Side-chain edits in a nanobody against a thioredoxin-dependent peroxiredoxin

This site on a thioredoxin-dependent peroxiredoxin posed a mixed chemical problem: aromatic and charged side chains lay close together, so a binder had to cover nonpolar surface while accommodating groups that prefer water. All structures and outcomes here were computed, not measured.

Target sequence: MIASGSQAPSFSLPGTDGNSIGRYDLSEYTEKGTVVLLFYPFDFSPVCTAELCGFRDSEWLTFTPDLDVFGVSTDSAFAHRTFIQQNDLPFPLLSDRDGRVSEQYGVLYEELEGHPNVSKRAVFVIDDDRTVQYAWEADEYTIDPDIDEVHRAVEELASVEV

Starting nanobody (VHH): EVQLVESGGGVVQPGRSLRLSCAASGFTFSDSWMHWVRQAPGKGLEWIGSISKSGYLRYNPSLKSLVTISRDDSTNTLYLQMNSLRAEDTAIYYCAKEGGPGEPVEDDDDFFYWGKGTLVTVSS

Numbering is sequential along each chain and follows no antibody scheme. Initially, binder His35, Val37, Trp47, Phe112 and Trp114 surrounded target Phe78, while binder Arg58 and Glu98 formed salt bridges with target Asp75 and Arg97, respectively. Each mutant was made by editing the running best nanobody.

1. The Trp33Glu/Glu98Lys/Phe111Gln mutant's engagement with the target likely faded sharply. Binder Trp33 and Glu98 had both met target Arg97, and binder Phe111 had touched target Pro14. The mutant could not be placed reliably. Swapping an arginine's acidic partner for lysine plausibly introduced repulsion, although two aromatic contacts were also removed.

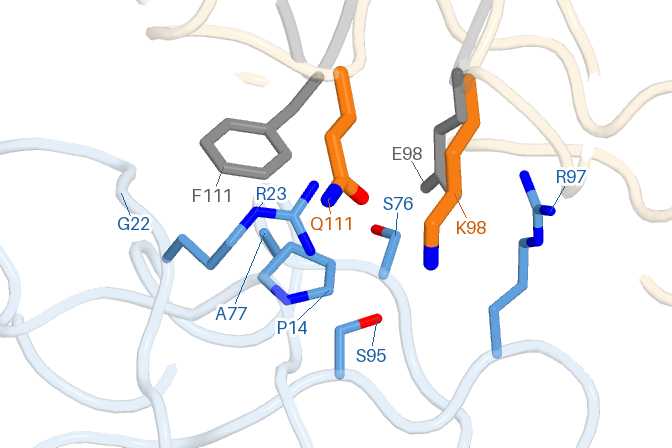
Glu98Lys and Phe111Gln overlaid on the earlier pose near target Arg97 and Pro14, with old side chains gray, new ones orange and target residues blue. Here and below, any dashes link polar atoms that lie close in one sampled model; the text counts only contacts that most of the models share.

2. Predicted binding after Glu98Tyr was far worse than that of the running best. No dependable pose emerged, but a bulky, neutral ring could not reproduce the salt bridge to target Arg97, suggesting that charge, size or both mattered at this CDR3 position.

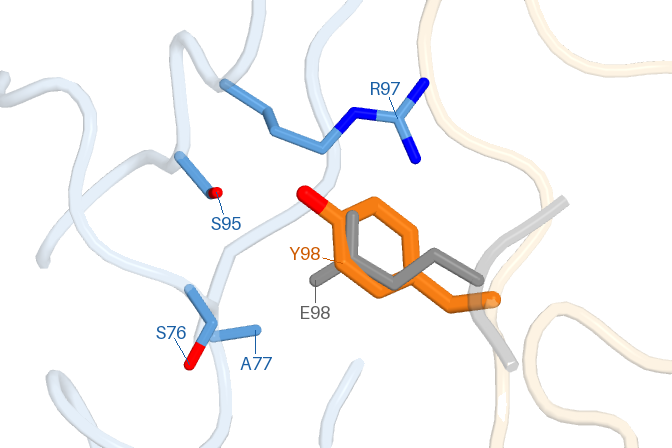
Glu98Tyr overlaid on the earlier pose near target Ala77 and Arg97.

3. Tyr56Thr/Arg58Leu/Pro101Glu seemed to hurt modeled binding severely. In CDR2, Tyr56 had rested against target His115 and Pro116, and Arg58 had paired with target Asp75; binder Pro101 had only grazed target Asp98. Losing a ring and a charge pair could explain the result, but the mutant's placement was uncertain.

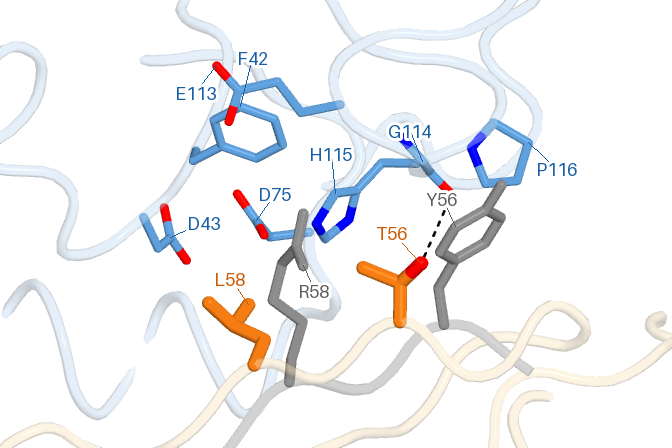
Arg58Leu and Tyr56Thr near target Asp75, His115 and Pro116.

4. Phe112Asp was modeled next, and it appeared to impair binding greatly. The CDR3 ring had lain against target Phe78, and no reliable complex was obtained with aspartate. A carboxylate was probably costly to strip of water beside that nonpolar residue.

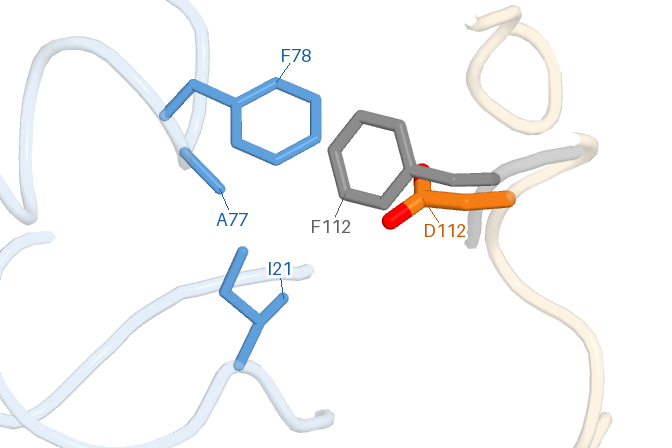
Phe112Asp overlaid on the earlier pose near target Ile21, Ala77 and Phe78.

5. Calculations indicated that Arg58Tyr/Phe112Tyr favored complex formation, and this mutant became the running best. Binder position 58 traded its salt bridge for packing against target His115. Binder Tyr112 kept target Phe78, reached Ile21 and Ala77, and hydrogen-bonded to the Ala77 backbone; binder Ala96 also met target Phe78. The broader contact may have helped, but neither edit was tested alone.

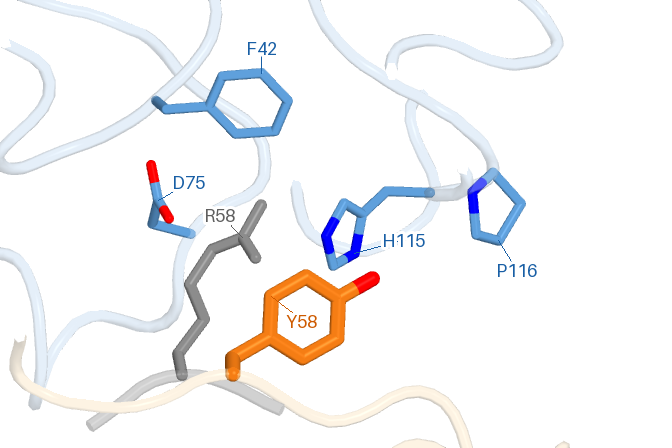
Arg58Tyr near target Asp75 and His115.

6. Trp33Tyr, assessed against the target, showed a loss in predicted affinity. The new CDR1 ring still lay against target Arg97, and binder Tyr58 gained a hydrogen bond to target His115, so the contacts did not explain the loss. Tryptophan's broader face may have covered the arginine better.

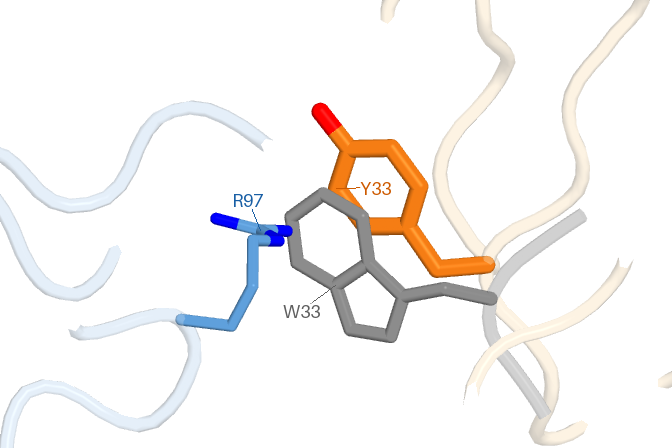
Trp33Tyr beside target Arg97.

7. With Phe111Asn, predicted engagement faded. In the running best, this CDR3 phenylalanine covered target Pro14, Gly22 and Arg23, whereas asparagine only brushed Arg23. Elsewhere, hydrogen bonds formed to target His115 and Gln86 and one to Thr82 was lost, shifts that apparently did not make up for the missing ring.

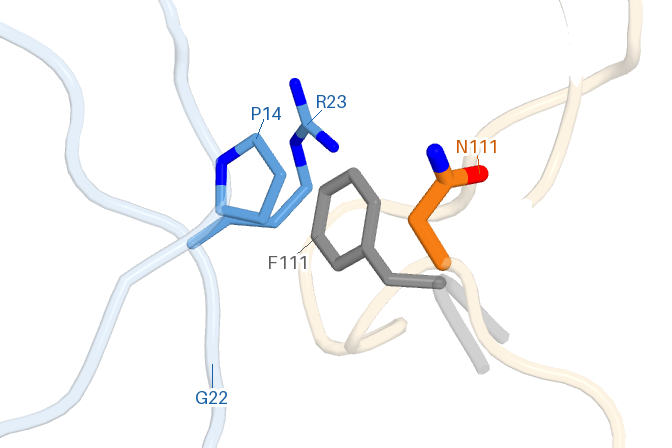
Phe111Asn near target Pro14, Gly22 and Arg23.

8. Computed binding after Ser50Tyr/Gly99Val/Asp110Ala was far worse than that of the running best. Binder Ser50 had skimmed target Ser76; tyrosine instead leaned on target Arg97, and the backbone of binder Trp47 lost its hydrogen bond to target Thr82. Neither new CDR3 residue made lasting target contact. Crowding at position 50 or an altered loop shape could have been responsible.

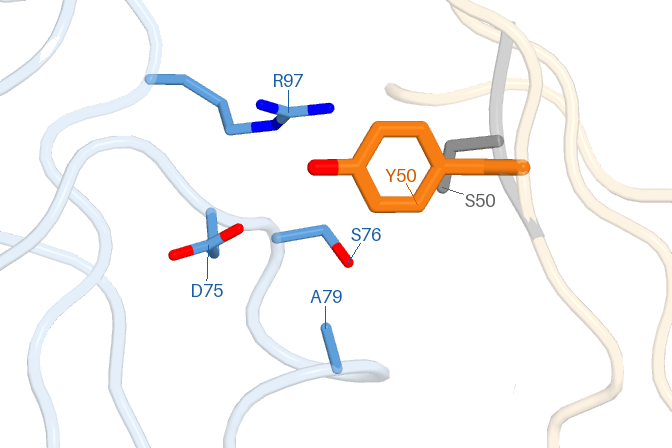
Ser50Tyr near target Ser76 and Arg97.

9. Ser54Asp seemed to help predicted binding and was carried forward. Neither residue at this CDR2 position touched the target consistently, but the backbone of nearby binder Leu57 gained a hydrogen bond to target His115. The benefit may have been indirect, through loop conformation or electrostatics.

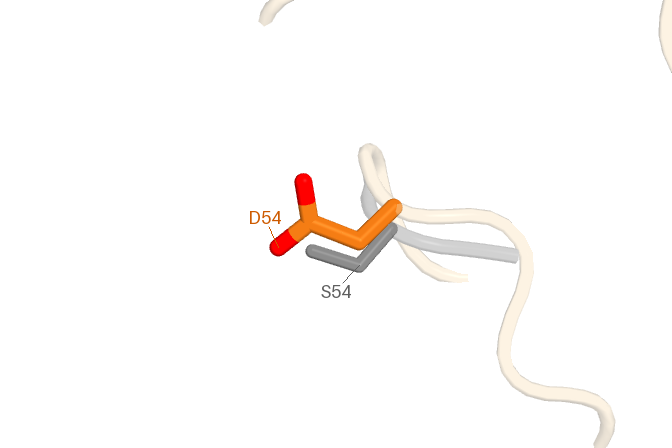
Ser54Asp, with no target residue close enough to be drawn.

10. When modeled, Trp33Tyr/Ser50Tyr/Tyr56Glu appeared to impair binding greatly. Both new tyrosines contacted target Arg97. Binder Tyr56 had packed against target Pro116, whereas glutamate merely grazed that loop, and the hydrogen bond from binder Leu57 disappeared. Trp33Tyr had already been unfavorable alone; the other edits' shares remained unresolved.

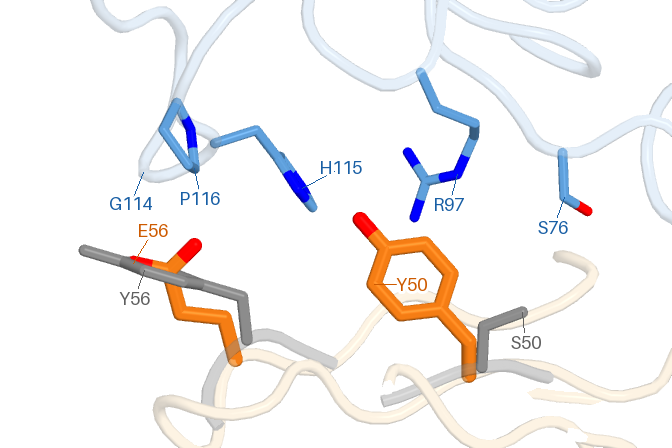
Tyr56Glu and Ser50Tyr near target Arg97, His115 and Pro116.

11. Calculations indicated that Tyr58Asn/Glu98Asp strongly disfavored complex formation. Binder position 58 gave up packing on target His115 for a marginal contact with Asp75, and binder Leu57 lost its hydrogen bond. Binder Asp98 still formed the salt bridge to target Arg97, so keeping that pair was not sufficient. Lost packing, the shorter acid or both may have mattered.

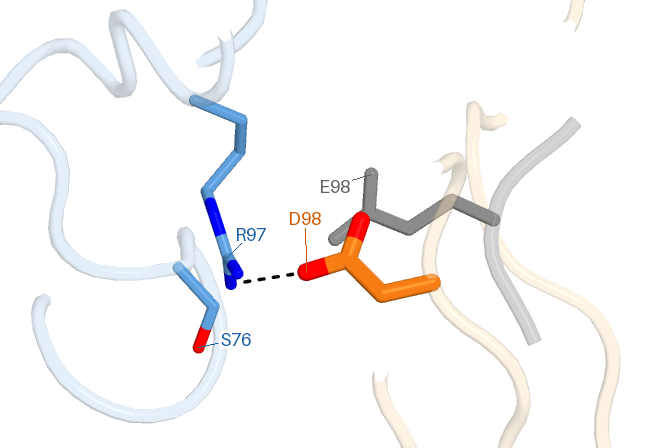
Glu98Asp near target Ser76 and Arg97.

12. Ser50Arg/Ala96Val showed a large loss in computed affinity. Binder Ser50 had sat at the edge of target Ser76, and binder Ala96 against target Phe78. Both edits enlarged small residues, suggesting crowding, although there was no trustworthy pose to confirm it.

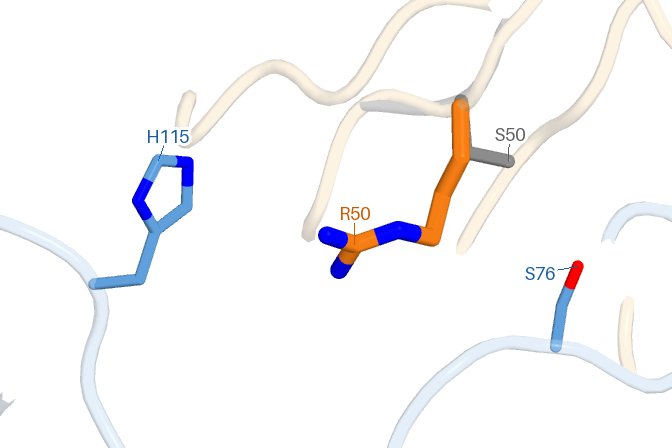
Ser50Arg overlaid on the earlier pose near target Ser76 and His115.

13. The Tyr58Arg/Phe111Tyr/Tyr112Ser mutant's predicted engagement intensified, making it the running best. Restored binder Arg58 paired with target Asp75 and hydrogen-bonded to Thr74 through that residue's side chain and backbone. Binder Tyr111 covered target Ile21, Gly22 and Arg23, while binder Ser112 still touched target Ile21 and Phe78, so a ring at 112 seemed dispensable here. Binder Glu98 gained a hydrogen bond to the target Ala77 backbone, although binder Leu57 lost its own to target His115. The credit belonged to the combination.

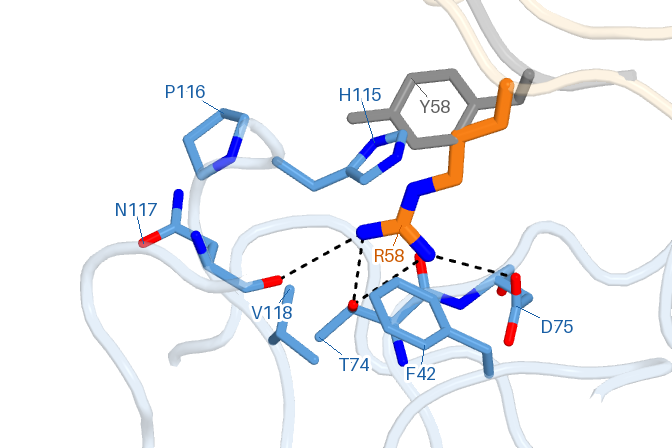
Tyr58Arg near target Thr74, Asp75 and His115.

14. Expected binding after Ser50Tyr/Tyr111Phe was far worse than that of the running best. The edits added bulk near target Ser76 and removed a hydroxyl near target Ile21, Gly22 and Arg23, leaving no reliable pose. Earlier mutants cast suspicion on binder position 50, but it was never edited alone.

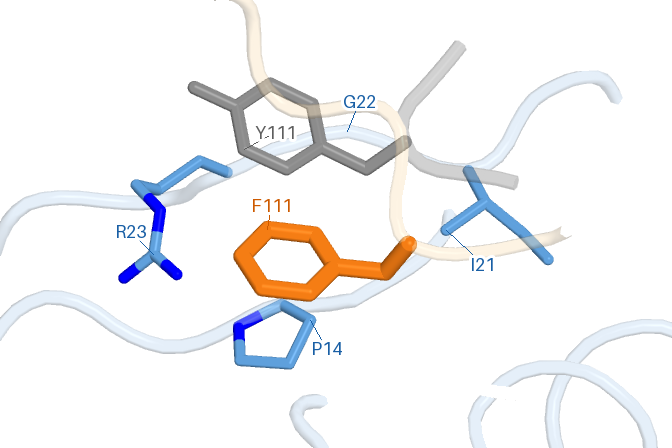
Tyr111Phe near target Ile21, Gly22 and Arg23.

15. Ala96Trp seemed to hurt modeled binding severely. Tryptophan still contacted target Phe78, but binder Val37 no longer did, and binder Glu98 lost its hydrogen bond to target Ala77. Despite new contacts, including a hydrogen bond from binder Asp108 to the target Ile21 backbone, the large indole probably disturbed the fit around target Phe78.

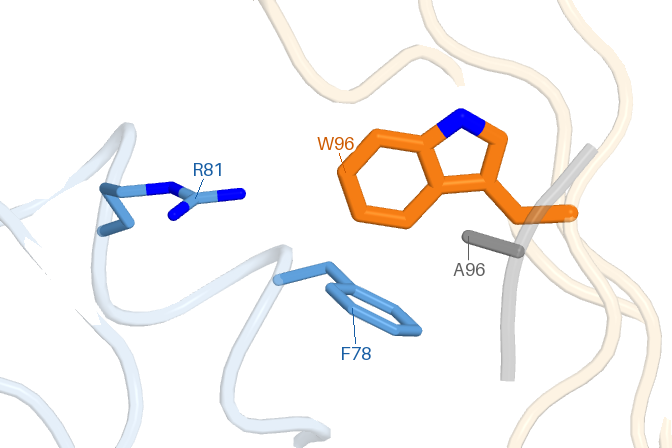
Ala96Trp near target Phe78 and Arg81.

The overall best was mutant 13, predicted to bind far better than the start and with a confidently modeled interface. Its net edits were Ser54Asp/Phe111Tyr/Phe112Ser.

Final sequence: EVQLVESGGGVVQPGRSLRLSCAASGFTFSDSWMHWVRQAPGKGLEWIGSISKDGYLRYNPSLKSLVTISRDDSTNTLYLQMNSLRAEDTAIYYCAKEGGPGEPVEDDDDYSYWGKGTLVTVSS

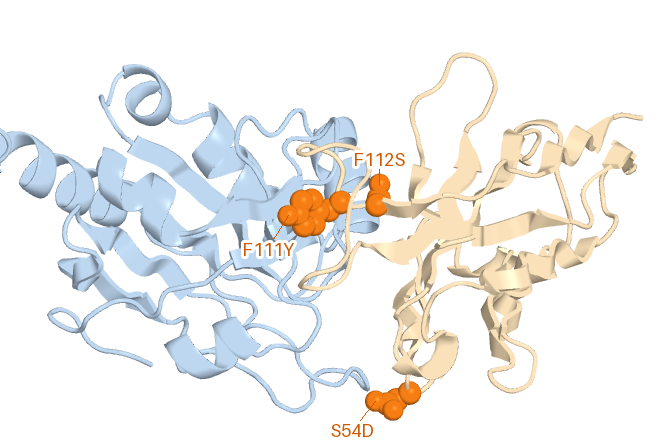
The final complex, with the target pale blue, the binder pale orange and side chains that differ from the start as orange spheres.

The predictions favored a binder that enclosed target Phe78 with His35, Val37, Trp47, Trp114 and a small Ala96, and met target Arg97 with Trp33 and Glu98. In CDR2, they favored Asp54 just outside the interface; the best combination also placed Tyr56 against target Pro116 and Arg58 against target Thr74 and Asp75, although tyrosine at 58 served in another combination. Binder position 111 suited an aromatic ring, while 112 accepted uncharged residues of different sizes. The predictions argued against aspartate at 112, tryptophan at 96, tyrosine at 33 or 98 and, on the evidence of combined edits only, a large side chain at 50.